Biochemist: The target is a DUF2564 family protein from Bacillaceae: MYVLTNEENEVYTGYNDIQDLNMSIQSAQKIVGRATMSMDEEQLEGATQAVSEARSKLVDANANSTGFDNEFLQQSEKLLSQCEEQLNEAKQ

The starting nanobody, numbered sequentially, is: QVQLVESGGGLVQPGRSLRLSCAASGYISSLNLMAWYRQAPGKQRELVASITAYGYILYADSVKGRFTISRDNGKNTVYLQMNSLKPEDTAVYYCNVIGTNYWGQGTQVTVSS

Predicted complex (target, then binder):
Amino acid sequence: MYVLTNEENEVYTGYNDIQDLNMSIQSAQKIVGRATMSMDEEQLEGATQAVSEARSKLVDANANSTGFDNEFLQQSEKLLSQCEEQLNEAKQ
Amino acid sequence: QVQLVESGGGLVQPGRSLRLSCAASGYISSLNLMAWYRQAPGKQRELVASITAYGYILYADSVKGRFTISRDNGKNTVYLQMNSLKPEDTAVYYCNVIGTNYWGQGTQVTVSS
Repeated sequence: MYVLTNEENEVYTGYNDIQDLNMSIQSAQKIVGRATMSMDEEQLEGATQAVSEARSKLVDANANSTGFDNEFLQQSEKLLSQCEEQLNEAKQ
Repeated sequence: QVQLVESGGGLVQPGRSLRLSCAASGYISSLNLMAWYRQAPGKQRELVASITAYGYILYADSVKGRFTISRDNGKNTVYLQMNSLKPEDTAVYYCNVIGTNYWGQGTQVTVSS
């Protein structure tokens, strides 16, 4: 459905925001995974920041949603909630 | 179908406080991210605050330290306590559940001397 574009061609508005959110979630999941394996305080704080940044992108994407991407937004929220839950358990 | 009802808006002087409430009905089982957004005339809708069922909270920088979001999971209700209100806070405030395309009528907050 979506077509990737070079940064100079504006073929599909909104695609870069959705892709950026997806990339941020994947990055947050990886960082959370490493931090919860190591239990290092600095890595846990870095993971917390990565999840917070991804969540900020999620809420911004939701503000401009057309409804077409509702399923993607709901799945994104679920994945971030899982990351937050994992971090909360690790920090106990 | 989700229905969201915002309340608590009004006209107040700078420095005063308001408390907004949002009651969700029709879609209760999802304890997903709930959020307050606002939209001033001629501007894009922007996040004010969000809160997850786990109590994870995010604030916009412009309201941090002045606004407090909270939720009552037993009532599917989210609140926004707005202290030290400024004219820049003037907007229609909307409650929303992330990933739903329902944006109710909102509640008007006007801060004017």

Structural biologist: All structures and outcomes here are computed, and none has been measured.

Biochemist: What does Y56F do? This CDR2 tyrosine hydrogen-bonds to target S52 and packs against S52, R55 and E84.

Structural biologist: It is predicted to be harmless, and the starting design remains the current lead. Phenylalanine keeps only E84, while binder L33 picks up target R55. The hydroxyl seems dispensable at this stage.

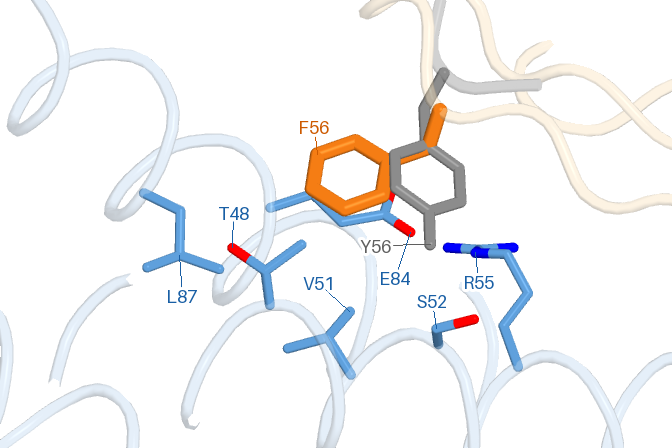
Y56F near target S52, R55 and E84, with the old side chain gray, the new one orange and target residues blue. The close-ups each come from a single predicted structure, whose polar contacts are dashed; some don't hold up in repeat predictions, and the text doesn't count them.

Biochemist: And Y56F/L58T? The binder's L58, also in CDR2, rests on target R55 and S56.

Structural biologist: That mutant underperforms in silico, with no reliable pose. Since Y56F alone is tolerated, the shorter, polar threonine is the likely cause.

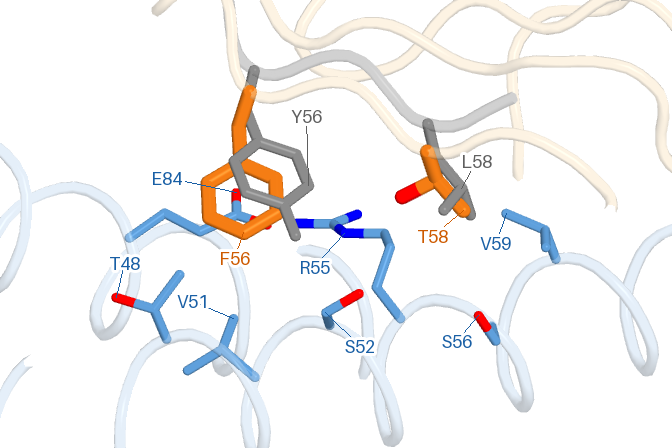
Y56F/L58T near target S52, R55, S56 and E84.

Biochemist: What about L33I/I98D? L33 in CDR1 touches target E77, and I98 in CDR3 touches target L58 and N62.

Structural biologist: The pair is predicted to be very harmful, leaving the binding mode uncertain. A charge against the target's leucine could be costly, but the swaps can't be separated.

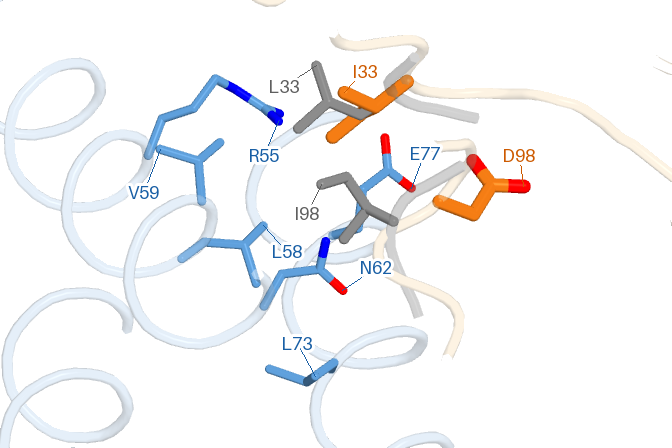
L33I/I98D overlaid on the earlier pose, near target L58, N62 and E77.

Biochemist: S50 in CDR2 just grazes target V59. How does S50R fare?

Structural biologist: It underperforms badly in silico, and no convincing complex emerges. There may be no room for a long, charged side chain beside that valine.

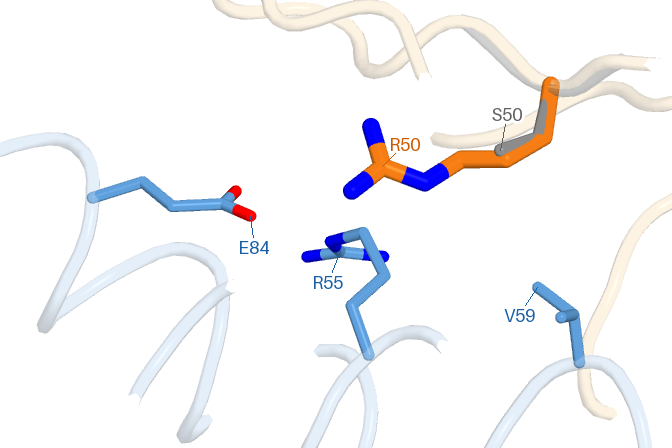
S50R overlaid on the earlier pose, near target R55, V59 and E84.

Biochemist: Take Y54N/I98V. Y54 in CDR2 packs against and hydrogen-bonds to target E85, while I98 meets target L58 and N62.

Structural biologist: This is predicted to be helpful and becomes the current lead. N54 keeps the E85 bond and V98 keeps N62, while binder Y56 and W103 lose packing on target S52 and A63. The contacts don't explain the gain.

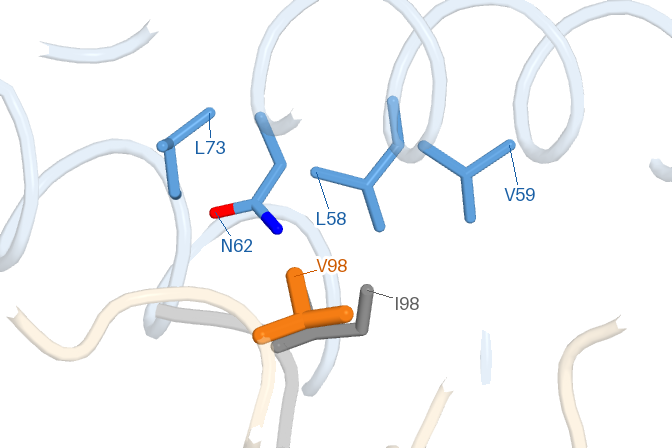
I98V near target L58, V59 and N62.

Biochemist: Next is N96G/V98T in CDR3. N96 hydrogen-bonds to target N62, and V98 leans on the same residue.

Structural biologist: It falls far short of the current lead in silico and can't be placed reliably. Glycine removes the bonding amide and threonine adds polarity, so either could undermine the hold on N62.

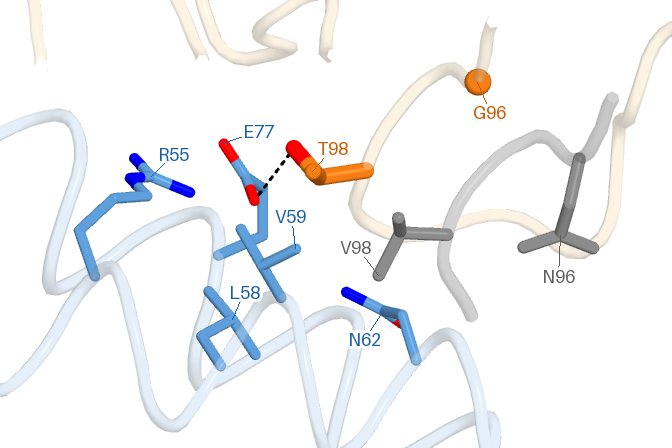
N96G/V98T near target L58, V59 and N62.

Biochemist: And Y56Q/G99E? Y56 contacts target S52, R55 and E84, and the backbone of G99 in CDR3 bonds to target N62 and Q74.

Structural biologist: The combination is predicted to be harmful. Q56 only brushes E84, while E99 loses the N62 bond and sits against target E77. Both lost packing and charge repulsion may contribute.

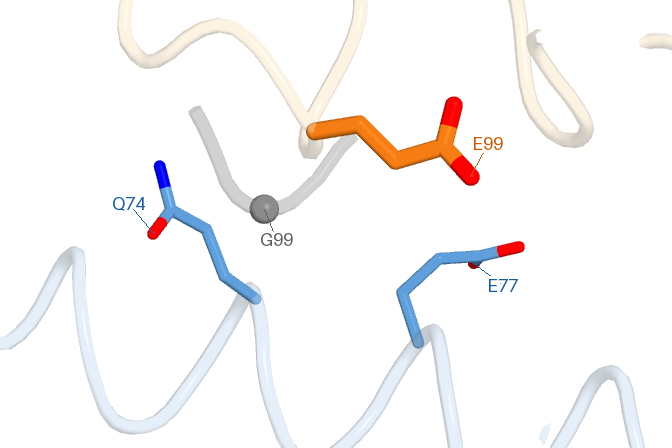
G99E near target Q74 and E77, with the old binder overlaid on the new pose.

Biochemist: What happens with L33F, where leucine touches only target E77?

Structural biologist: It outperforms in silico and takes over as the current lead. The ring reaches target R55, L58, V59 and E77, probably filling space that leucine leaves empty. Binder T52 also gains packing on R55.

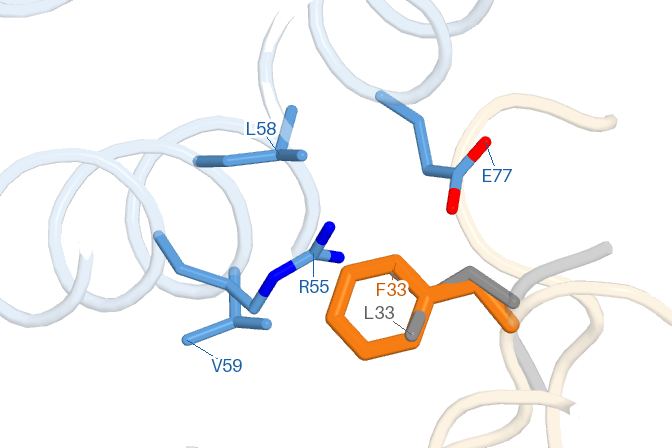
L33F near target R55, L58, V59 and E77.

Biochemist: How about L58E, at the binder leucine lying on target R55 and S56?

Structural biologist: That is predicted to be harmful. Glutamate hydrogen-bonds to S56 and still packs there, but loses R55 and forms no salt bridge. Nonpolar contact with the arginine seems worth more than an opposite charge.

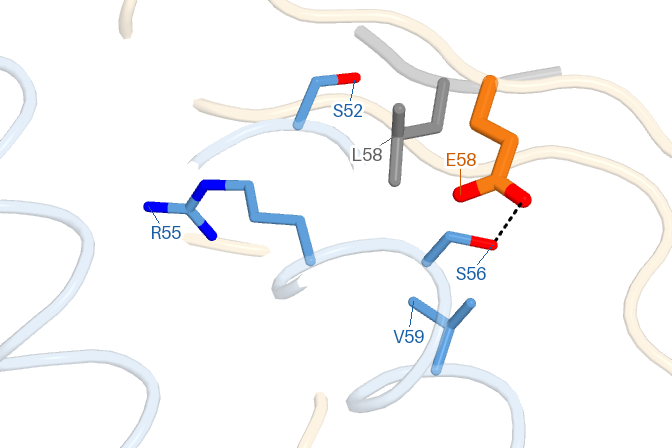
Binder L58E near target R55, S56 and V59.

Biochemist: Then F33S, replacing the ring that contacts target R55, L58, V59 and E77?

Structural biologist: The mutant outperforms in silico, making it the current lead. Serine hydrogen-bonds to R55 and E77, and its backbone also bonds to E77. Binder T52 gains a bond to target E84, and N54 one to the target's S81 backbone. This polar network apparently outweighs the ring's packing.

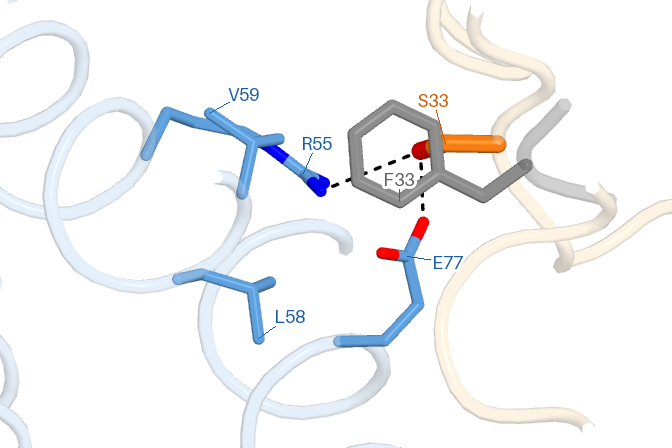
F33S near target R55, L58, V59 and E77.

Biochemist: What does L58V do to the binder's contact with target R55 and S56?

Structural biologist: It is predicted to be very harmful, with no dependable pose. Valine is nonpolar too, so leucine's length and shape probably matter.

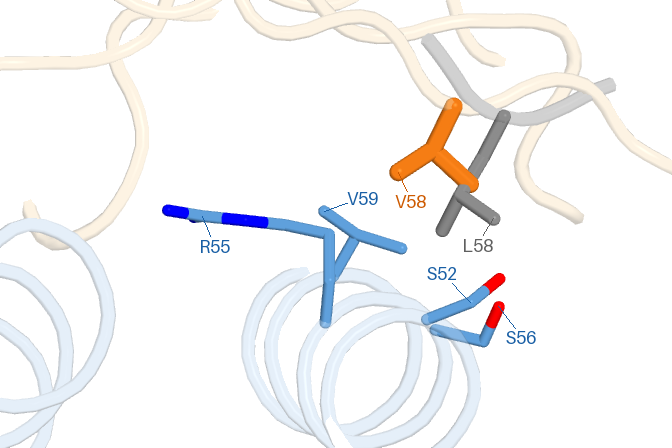
Binder L58V near target R55, S56 and V59.

Biochemist: Consider S50E/G99R. S50 lies at the edge of target V59, and G99 makes backbone bonds to target N62 and Q74.

Structural biologist: It underperforms severely in silico, and its placement is unresolved. Both swaps put large, charged groups where small residues sat, so either might crowd the interface.

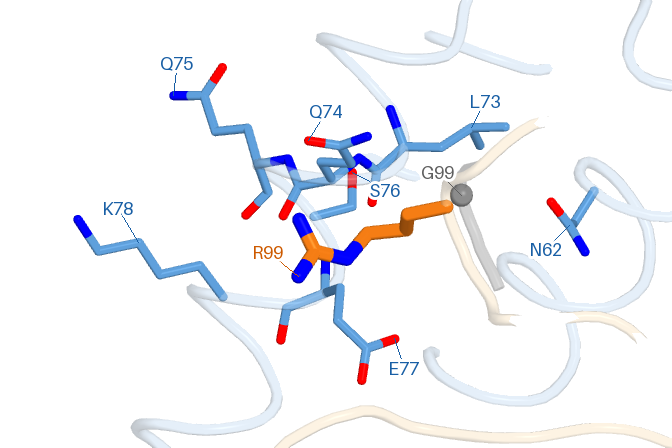
G99R overlaid on the earlier pose, near target N62, Q74 and E77.

Biochemist: And L31I/T52R? L31 in CDR1 skims target E77 and S81. T52 in CDR2 packs against target R55 and E84, bonding to the latter.

Structural biologist: This pair is predicted to be strongly harmful and yields no trustworthy pose. The new arginine might clash with or repel R55, though L31I could contribute.

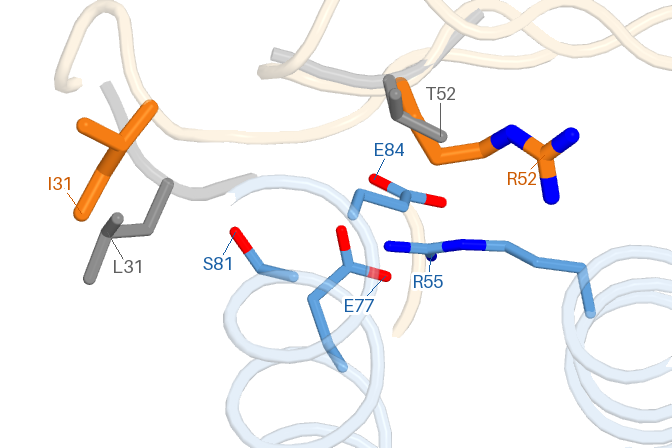
L31I/T52R overlaid on the earlier pose, near target R55, E77, S81 and E84.

Biochemist: What about L58K, again at the binder leucine on target R55 and S56?

Structural biologist: In silico it underperforms by a wide margin. Lysine hardly reaches R55, and binder T52 and N54 lose their bonds to target E84 and the S81 backbone. A positive charge near R55 may displace CDR2.

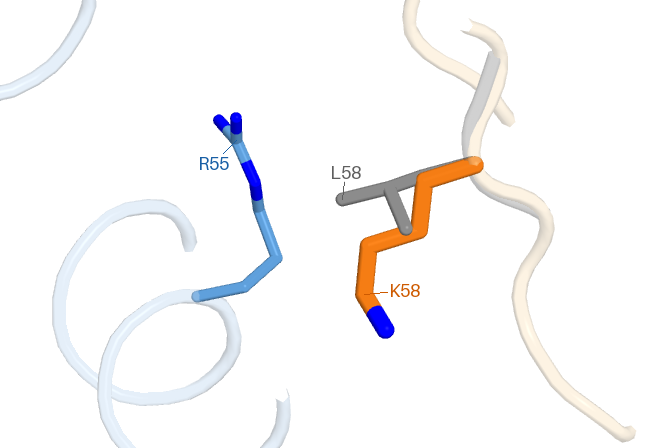
Binder L58K near target R55, with the old binder overlaid on the new pose.

Biochemist: How does L31T/Y56M fare? L31 lightly touches target E77 and S81, while Y56 now packs against target E84 and N88 and bonds to N88.

Structural biologist: It is predicted to be very harmful. T31 makes a backbone bond to S81, and M56 packs on target V51 and E84 but loses N88. Despite new contacts elsewhere, binder T52 and N54 lose bonds to E84 and S81, suggesting a less favorable seating of CDR2.

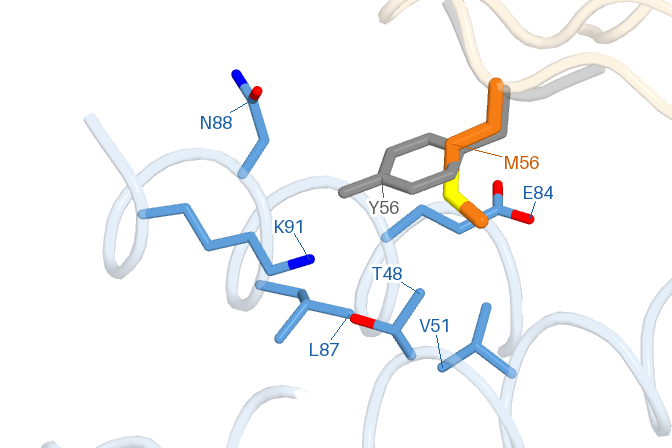
Y56M near target V51, E84 and N88.

Biochemist: And L31Q/V98I, with L31 skimming target E77 and S81, and V98 against target N62?

Structural biologist: That mutant underperforms heavily in silico. Q31 finds no stable partner, and I98 still touches N62. Binder S33 loses its bond to target R55, and T52 its R55 packing and E84 bond. Either swap could be disturbing that network.

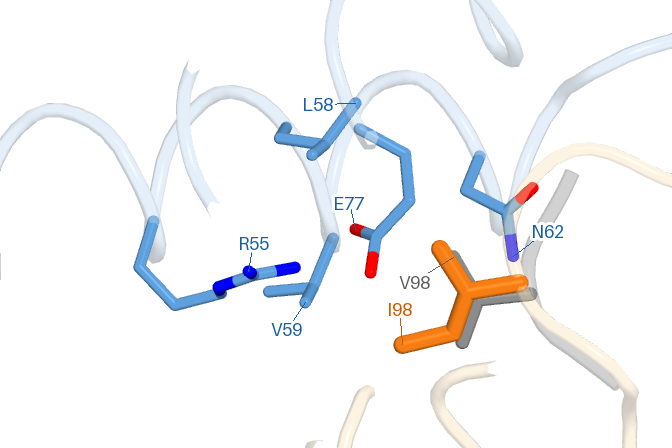
V98I near target L58, V59 and N62.

Biochemist: What of N54Y/G99A? N54 bonds to target S81, E84 and N88 and packs on E84, while G99 bonds to target N62 and Q74.

Structural biologist: Together they are predicted to be helpful, and this becomes the current lead. The restored tyrosine packs along S81, E84 and E85, bonds to E85 and keeps the backbone bond to N88. Alanine retains both backbone bonds and adds packing on target L73 and Q74. Extra packing at either site could explain the gain.

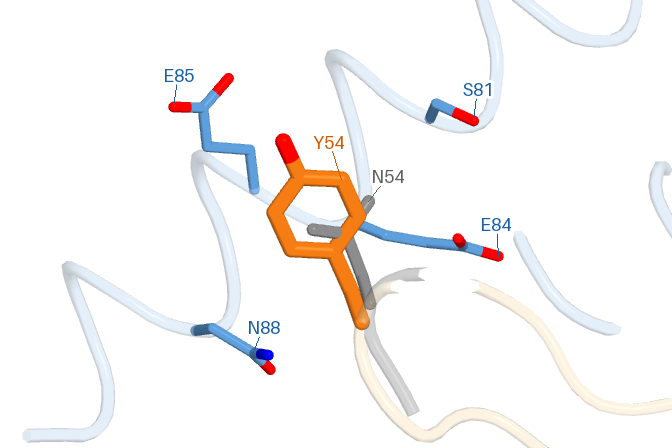
N54Y near target S81, E84, E85 and N88.

Biochemist: And Y56A, removing the ring that lies on target E84 and N88 and bonds to N88?

Structural biologist: The swap is predicted to be very harmful. Alanine makes no lasting contact, binder T52 loses its E84 bond, and Y54 loses its S81 packing and N88 bond. A few new contacts appear, but the ring probably braces the whole loop.

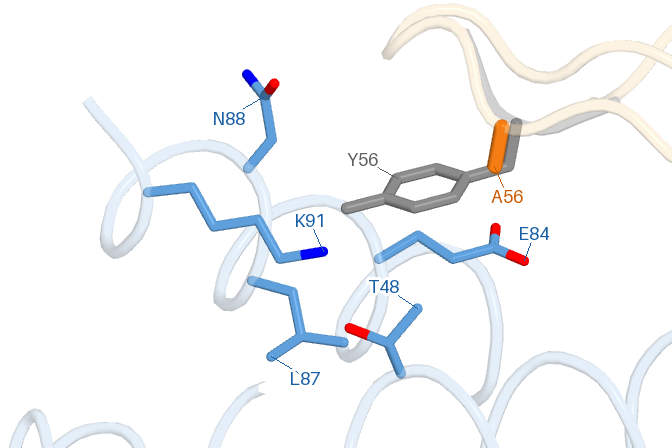
Y56A near target E84, L87 and N88.

Biochemist: Which design is best overall?

Structural biologist: The N54Y/G99A mutant, which differs from the start by L33S/I98V/G99A. It far outperforms the start in silico, with a confidently predicted interface: QVQLVESGGGLVQPGRSLRLSCAASGYISSLNSMAWYRQAPGKQRELVASITAYGYILYADSVKGRFTISRDNGKNTVYLQMNSLKPEDTAVYYCNVVATNYWGQGTQVTVSS

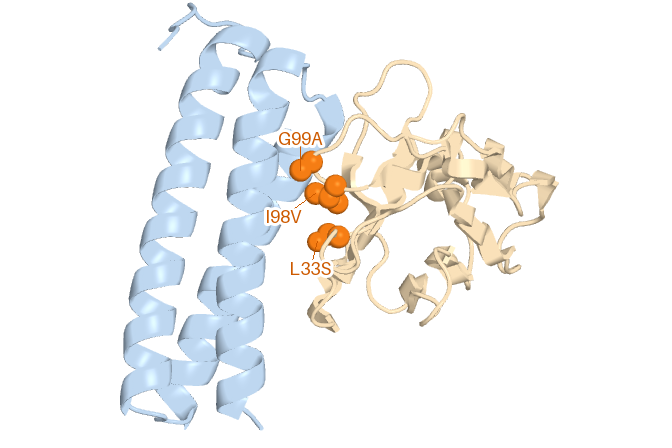
The final complex, with the target pale blue, the binder pale orange and side chains that differ from the start as orange spheres.

Biochemist: So what does this target want from a binder?

Structural biologist: The predictions favor hydrogen bonds to the charged residues on its helices, flanked by well-fitted packing. Binder position 33 does best with serine bridging target R55 and E77, although phenylalanine also beats leucine. In CDR2, they favor threonine at 52 against R55 and E84, an aromatic residue at 56 by E84 and N88, and leucine at 58 on R55 and S56.

The binder's framework Y37 and L47 cover target V59, while Y37 and N96 bond to target N62, and N101 to target N70. Tyrosine at binder 54, valine at 98 and alanine at 99 are also favored, though each is supported only by paired swaps.

The predictions argue against shortening or charging binder L58, stripping the ring from 56, and putting large, charged residues at 50. With less certainty, they also disfavor such residues at 52 and 99, polar ones at 98, and changes to L31 or N96.